# Reading an Antibody Interface on a Bacterial Universal Stress Protein

The surface covered by this antibody Fv is a compact patch of helix and loop on a universal stress protein from a Betaproteobacteria bacterium. The patch mixes small nonpolar side chains, a few polar and charged ones, and stretches of exposed backbone. Structures and effects on binding alike are computed, read from how a structure prediction model scores the interface, and none is measured.

Target sequence: MFKILLATDGSEHGKRTLEKVLELSATMSTPAQVHVLNVQEAPVVYGAAEVYLPYEKAEQLVREAGQKIADDAAAALRNAGLAPVAEVSVGDVAPAIARRARELGCDLIAMGTRGMGAVGNLVLGSAATKVIHLSDIPVMLVH

Starting binder, VH and VL: VH: QVQLVESGAEVKKPGSSVKVSCKASGGTFSEMMFSWVRQAPGRGLEWMGRFIVLISKTNYAQNFPGRVTITADKSTSTVYMELRSLTSDDTAVYYCARALGSGYFPVWGQGTMVTVSS VL: AIRMTQSPSTLSASVGDRVTITCRASQTIDDLLAWYQQKPGKAPKLLIYDATSLESGVPSRFSGSGSGTEFTLTISSLQPDDFATYYCQQYYNQLGITFGQGTRLEIK

Computed backbone of the complex, before any changes:
């Protein structure tokens, strides 16, 4: 069975990536197995702020937000005829994506790209660029 | 609680076409997948094809080469199946069905009887 | 195409009986099999999906088992309402969905 890691951040770019994964799976006799992953960066909690928001609680909040993103993407795929698995991770985005795809034995990583505005300039998928460098699994970039 | 309501029975002559409608309610139409399945009188079930609304993708069963067109109208939440070049072998009840997973059917329309006779 | 063969073609049983209907696939379909009940003049009704999962609202006397190429539908205590034709269906090949030929359950 062809296995795809769908890395999504819940954005409109993430929606287009989801649609492309569905298009690819729809060409197969046996649908692709899709593992939906959202990665949240570890929160930063300093000094006095930690008195009333400890790191463990801050991490729990970002994990819950990321799980909702992954669950929403999985629901859309399920309604469209797939049986995805949804997962959240907290950590460094690109290494987490590359590592999880390898652990799961994925055949493809699907993720979006994004542009950066003129000031602060174009960011051509910094996470995507890093995933390409870190992974020997094919990466499908959707813009 | 998705519900599917099909158009009424039709009597057709050989060589003509039929277009059956299936109106969906009770869910998010744009995220649904549909199939058409027919059943000749006293016979089993035969899959005809599917439509994935989110990506506007169709796939057709190989036993209807070039004769079936499945479309949808998002503004009316309606899926259509058109079968061309009818013969008496096409006399059947035509069902639309909402699909989940890779294609099991938890919700069915009531069926549309199409009779092809000269 | 994946052929689905049901047995028996016709089954007669009494109210209260335990009945078993089998479905054989011409190749492995993992657990991607559904069971339907169809009464005369009505659309099919989903009973079981993914070989063993009971659809919401379906009585617990219905159960499914099997994987690979051999599958069974069991009715633990037959009721008068269970008179119907039963179909299995594979969706392992989403581009070539096929049904079994049906099993007609008659109540004595």

Residues are numbered sequentially along each chain, so antibody numbers follow no standard scheme. On the target, one helix offers Leu18, Glu19, Leu22, Glu23, Ser25 and Ala26, and the loop after it runs through Met28, Ser29, Thr30 and Pro31. A second helix adds Ala76, Arg78, Asn79 and Ala80, followed by Gly81 and Leu82. In the starting binder, VH Ile55 and Leu54 pack on the first helix, VH Arg50 hydrogen-bonds to the backbone of Ala26, and VH Glu31 and Met33 meet the second helix. VL Tyr92, Asn93, Gln94 and Leu95 line the loop. Each candidate below is compared with the parent, the best design so far.

1. For the binder in complex with the target, the VH E31Q + VL L32Y variant is predicted to be a strongly affinity-enhancing change, and it becomes the new parent. VH residue 31 sits in CDR-H1. Gln31 keeps the hydrogen bond to target Asn79 and the backbone pairing with Ala80, and also packs on Ala76. In CDR-L1, Leu32 has no steady contact, whereas Tyr32 packs on target Met1. A plausible reason is that Gln31 sheds a negative charge without losing its hydrogen bond, while Tyr32 adds aromatic surface. The two mutations arrive together, so their shares are unknown.

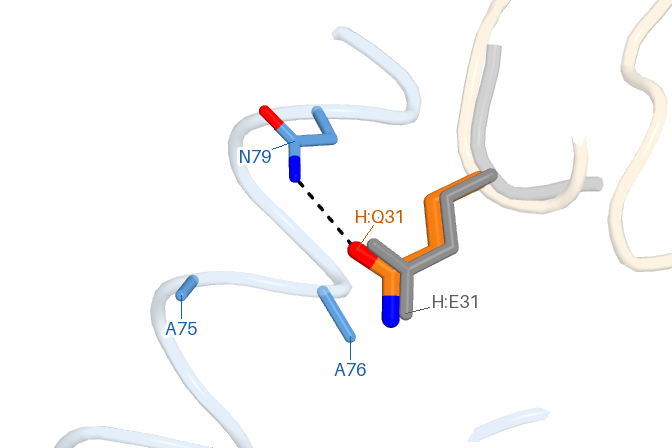
VH E31Q near target Ala75, Ala76 and Asn79, with the old side chain in gray, the new one in orange and the target's residues in blue. Throughout, dashed lines are the polar contacts of just the one model drawn; the text follows the consensus of the predictions, so the two can differ.

2. Judged against the parent, VL Q94R is predicted to confer greatly diminished binding to the target, and the parent stays. Gln94, in CDR-L3, is a hub: its side chain hydrogen-bonds to the backbone of target Ser25 and Met28, its own backbone pairs with Ser29, and it packs on Pro31. The model does not place Arg94 with confidence, so its contacts cannot be read. The likely difficulty is that a longer, charged side chain is a poor substitute for a neutral one.

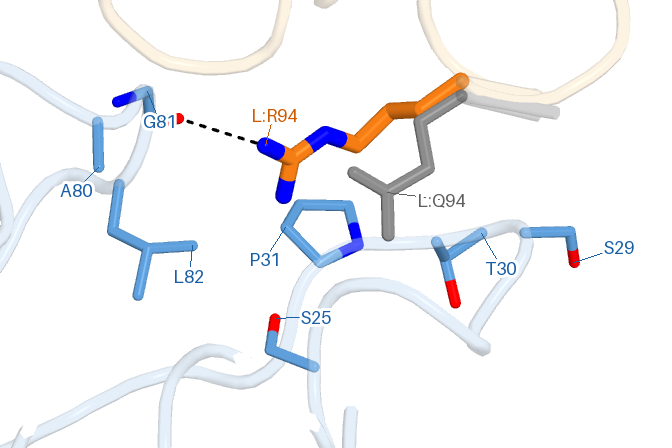
VL Q94R near target Ser25, Ser29, Thr30, Pro31, Ala80, Gly81 and Leu82.

3. Relative to the parent, VL Y92H + VL Q94Y is predicted to make the binder a much poorer binder of the target, so the parent is kept. Both positions lie in CDR-L3. In the parent, the backbone of Tyr92 hydrogen-bonds to target Thr30 and the residue packs there too, while Gln94 makes the contacts described above. Neither His92 nor Tyr94 has a trustworthy placement. Tyr94 lacks glutamine's amide group, which may cost hydrogen bonds to the target's backbone, but the pair cannot show which mutation does the harm.

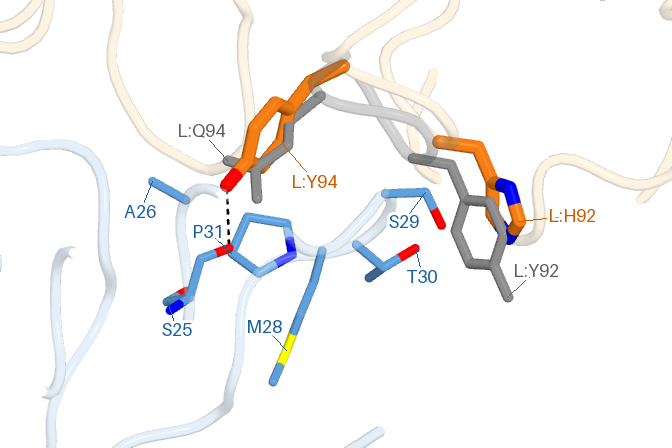
VL Y92H and Q94Y near target Ser25, Ala26, Met28, Ser29, Thr30 and Pro31.

4. Judged against the parent, the VH R50F + VH S102G variant's hold on the target is predicted to be much looser, and the parent stands. Arg50, in CDR-H2, uses its side chain to hydrogen-bond to the backbone of target Ala26. Ser102, in CDR-H3, packs on Pro31 and pairs backbone to backbone with Gly81. The variant's pose is too uncertain to show what replaces these contacts. Phenylalanine cannot form arginine's side-chain hydrogen bond, which probably matters, though the share owed to S102G remains open.

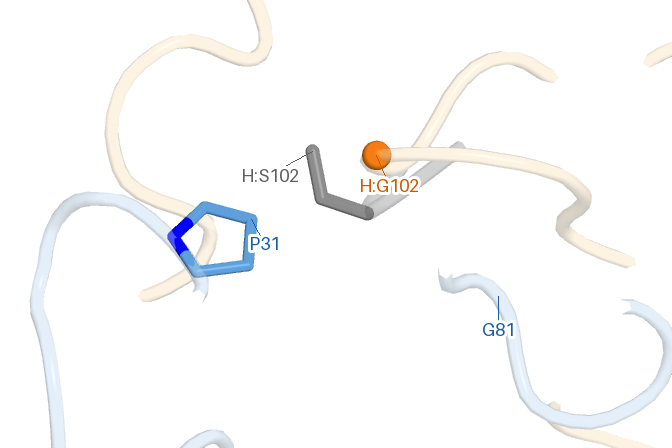
VH S102G, laid onto the parent's pose, near target Pro31 and Gly81.

5. For the binder in complex with the target, the VH I55K variant is predicted to be a strongly affinity-reducing change, and the parent is retained. Ile55, in CDR-H2, packs on target Glu19, Leu22 and Glu23. Two acidic neighbors might seem to invite a lysine, yet the model gives Lys55 no reliable position. The probable cost is exchanging a compact nonpolar side chain for a charged one beside Leu22. As the only mutation here, I55K alone accounts for the predicted loss.

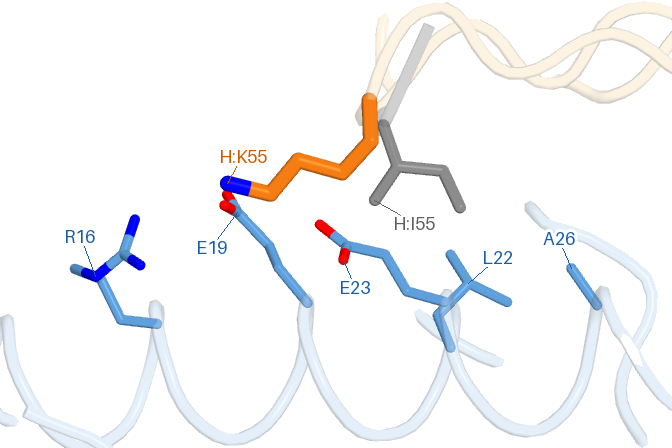
VH I55K, laid onto the parent's pose, near target Arg16, Glu19, Leu22, Glu23 and Ala26.

6. Judged against the parent, VH R50Y + VL Y92W is predicted to confer greatly diminished binding to the target, and the parent is unchanged. Arg50 again gives up its place opposite the backbone of target Ala26, this time to a tyrosine, which is polar but uncharged. Across the interface, Trp92 replaces the tyrosine that packs on Thr30 and hydrogen-bonds to it through its backbone. Neither newcomer is modelled confidently. Losing arginine's long, charged side chain may contribute, but the effect of the bulkier Trp92 cannot be separated from it.

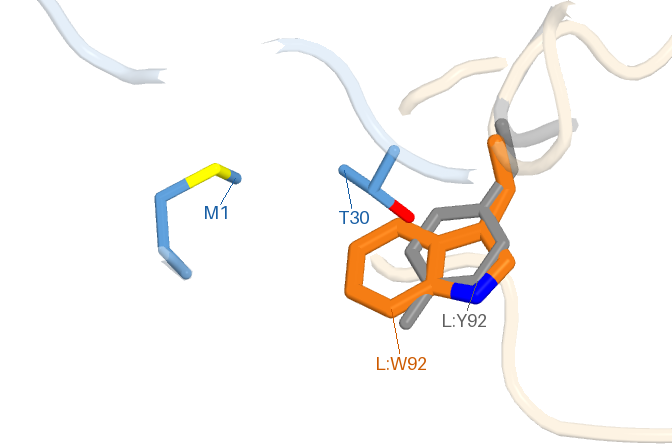
VL Y92W near target Met1 and Thr30.

7. Relative to the parent, VH M33Q + VH L100I is predicted to make the binder a better binder of the target, and this candidate becomes the parent. Met33, in CDR-H1, only packs on target Ala80. Gln33 keeps that packing, adds a side-chain hydrogen bond to the backbone of Ala80, and pairs backbone to backbone with Asn79. In CDR-H3, Leu100 makes only marginal contacts, while Ile100 packs on Arg78. The backbone pairing of Ser102 with Gly81 disappears. Glutamine's polar side chain, able to hydrogen-bond where methionine's is not, likely helps, although the contribution of L100I is not isolated.

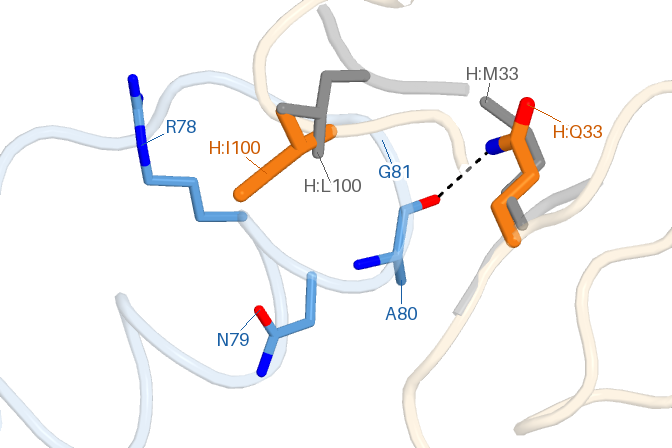
VH M33Q and L100I near target Arg78, Asn79, Ala80 and Gly81.

8. Judged against the parent, the VH Y104F variant's hold on the target is predicted to be neither firmer nor looser, and the parent stays. Tyr104, in CDR-H3, hydrogen-bonds to target Arg78. Phe104 lacks the hydroxyl group and makes no steady contact with the target. Because this single mutation removes the bond at almost no predicted cost, that bond appears to add little.

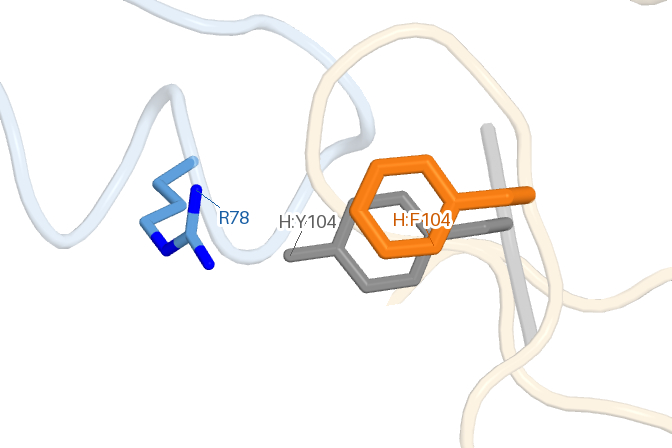
VH Y104F near target Arg78.

9. For the binder in complex with the target, the VH M32F + VH Q33A variant is predicted to be an affinity-reducing change, so the parent remains. Both residues belong to CDR-H1. Phe32 packs on target Asn79, which Met32 hardly reaches. Ala33 keeps the backbone pairing with Asn79 and the packing on Ala80, but loses glutamine's side-chain hydrogen bond to the backbone of Ala80. That lost bond is the likeliest reason, and the extra aromatic packing evidently does not make up for the loss, though the two mutations are not tested apart.

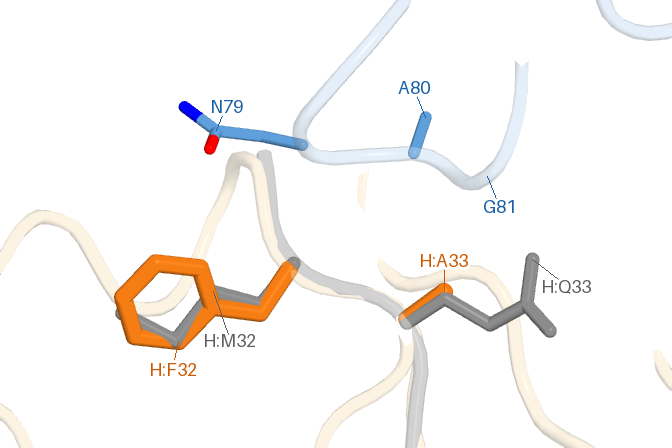
VH M32F and Q33A near target Asn79, Ala80 and Gly81.

10. Judged against the parent, VH A99M + VL L95M is predicted to confer greatly diminished binding to the target, and the parent holds its place. Ala99, in CDR-H3, has only a slight contact with target Asn79, and Met99 adds an equally slight one with Gly81. In CDR-L3, Leu95 packs on Met28 and Ser29, whereas Met95 keeps only Ser29. These modest shifts do not explain so large a predicted drop, nor do they show which mutation causes it.

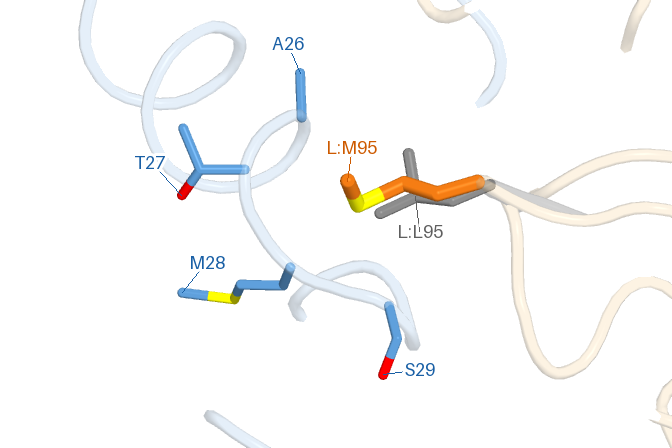
VL L95M near target Ala26, Thr27, Met28 and Ser29.

11. Relative to the parent, VL Q94R is predicted to make the binder a much poorer binder of the target, and the parent is kept. This is the same mutation as in the second candidate, now on an improved parent, and here its contacts can be read. Arg94 keeps the backbone pairing with target Ser29 and the packing on Pro31, and its side chain gains a hydrogen bond to the backbone of Gly81. It loses glutamine's bonds to the backbone of Ser25 and Met28. The new bond apparently does not compensate for the two that go.

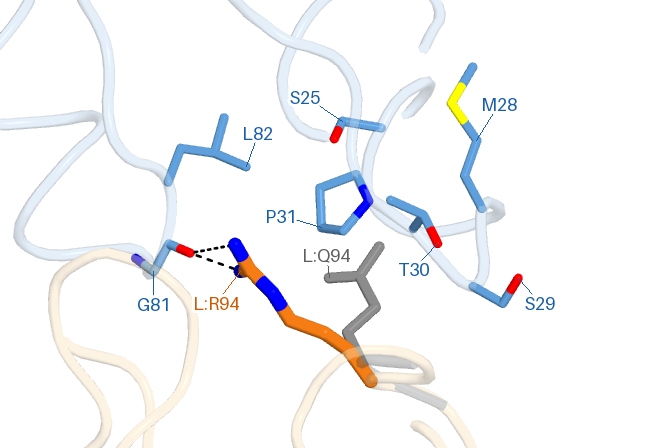
VL Q94R near target Ser25, Met28, Ser29, Thr30, Pro31, Gly81 and Leu82.

12. Judged against the parent, the VH G103L variant's hold on the target is predicted to be firmer, and it becomes the new parent. Gly103, in CDR-H3, has only a faint contact with target Gly81, while Leu103 packs on Pro31. Nearby, Ser102 regains its backbone pairing with Gly81, and Gly101 gives up one with Leu82. The simplest inference is that leucine supplies nonpolar surface that glycine, without a side chain, cannot. With nothing else mutated, the predicted gain belongs to G103L.

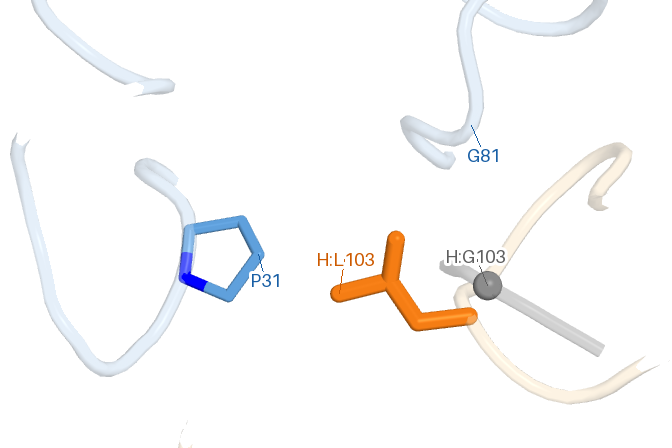
VH G103L near target Pro31 and Gly81.

13. For the binder in complex with the target, the VH R98S + VH L103F variant is predicted to be a strongly affinity-reducing change, and the parent stays. Both positions are in CDR-H3. Arg98 hydrogen-bonds to target Asn79, and Leu103 packs on Pro31. The model settles on no dependable position for Ser98 or Phe103. Serine is much shorter than arginine and may not reach Asn79, but the larger, aromatic Phe103 could equally be at fault.

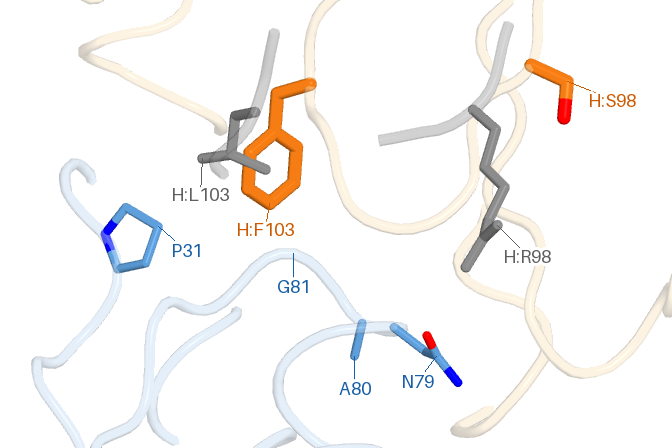
VH R98S and L103F near target Pro31, Asn79, Ala80 and Gly81.

14. Judged against the parent, VH I55L + VH S102K is predicted to confer greatly diminished binding to the target, and the parent is not replaced. Leu55 still packs on target Leu22 and Glu23 but loses Glu19. Lys102 merely grazes Gly81, without serine's backbone pairing. Further off, Gln31 loses its packing on Ala76 and its backbone pairing with Ala80, and Gln33 loses its pairing with Asn79. Putting a long, charged side chain in place of small Ser102 is the more drastic swap and may be the main cause, but I55L is not cleared.

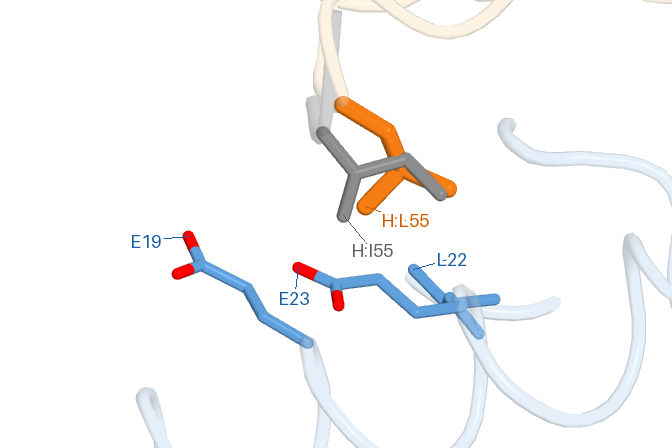
VH I55L near target Glu19, Leu22 and Glu23.

The best design overall is therefore the parent set by G103L. It carries VH E31Q, M33Q, L100I and G103L with VL L32Y, and is predicted to bind far better than the starting binder.

Final binder, VH and VL: VH: QVQLVESGAEVKKPGSSVKVSCKASGGTFSQMQFSWVRQAPGRGLEWMGRFIVLISKTNYAQNFPGRVTITADKSTSTVYMELRSLTSDDTAVYYCARAIGSLYFPVWGQGTMVTVSS VL: AIRMTQSPSTLSASVGDRVTITCRASQTIDDYLAWYQQKPGKAPKLLIYDATSLESGVPSRFSGSGSGTEFTLTISSLQPDDFATYYCQQYYNQLGITFGQGTRLEIK

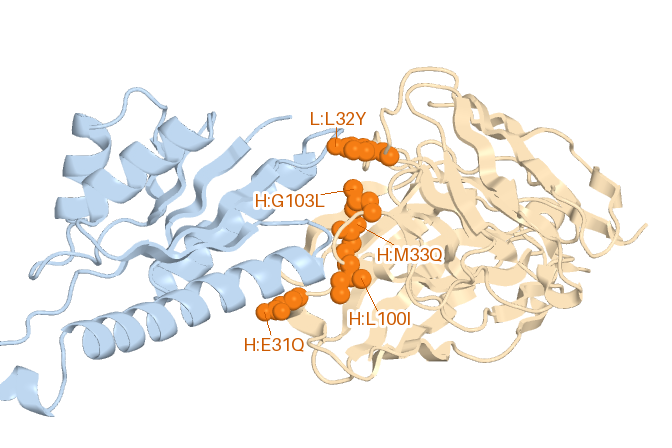
The whole final complex, with the target in pale blue, the binder in pale orange and the side chains that differ from the start shown as orange spheres.

What does this target want from a binder? Facing the second helix, the predictions favor neutral, hydrogen-bonding side chains in CDR-H1. Gln33 is preferred to both methionine and alanine, and Gln31 to glutamate, though each comparison includes a second mutation. Arg98 hydrogen-bonds to Asn79, and its one replacement, serine, fares badly alongside L103F.

Against the first helix, position 55 calls for a compact nonpolar side chain. Lysine is clearly disfavored despite the nearby glutamates, and even leucine is unproven. Arg50 looks worth keeping for its bond to the backbone of Ala26, since phenylalanine and tyrosine both appear in much poorer candidates, each with a partner mutation.

Around the loop, VL Gln94 is the firmest lesson: arginine alone fails there in two different parents, and tyrosine fares no better in a pair. VL Tyr92 and Leu95 are best left alone, though their replacements are never tested singly. VH Leu103 adds useful nonpolar contact with Pro31, and Ser102 seems to suit its tight place beside Gly81, with neither glycine nor lysine succeeding in combination. Position 104 is tolerant, accepting tyrosine or phenylalanine.

Overall, the predictions favor nonpolar contact at Leu22 and Pro31, side chains that hydrogen-bond to the exposed backbone, and caution about placing new positive charge at VH 55 or VL 94.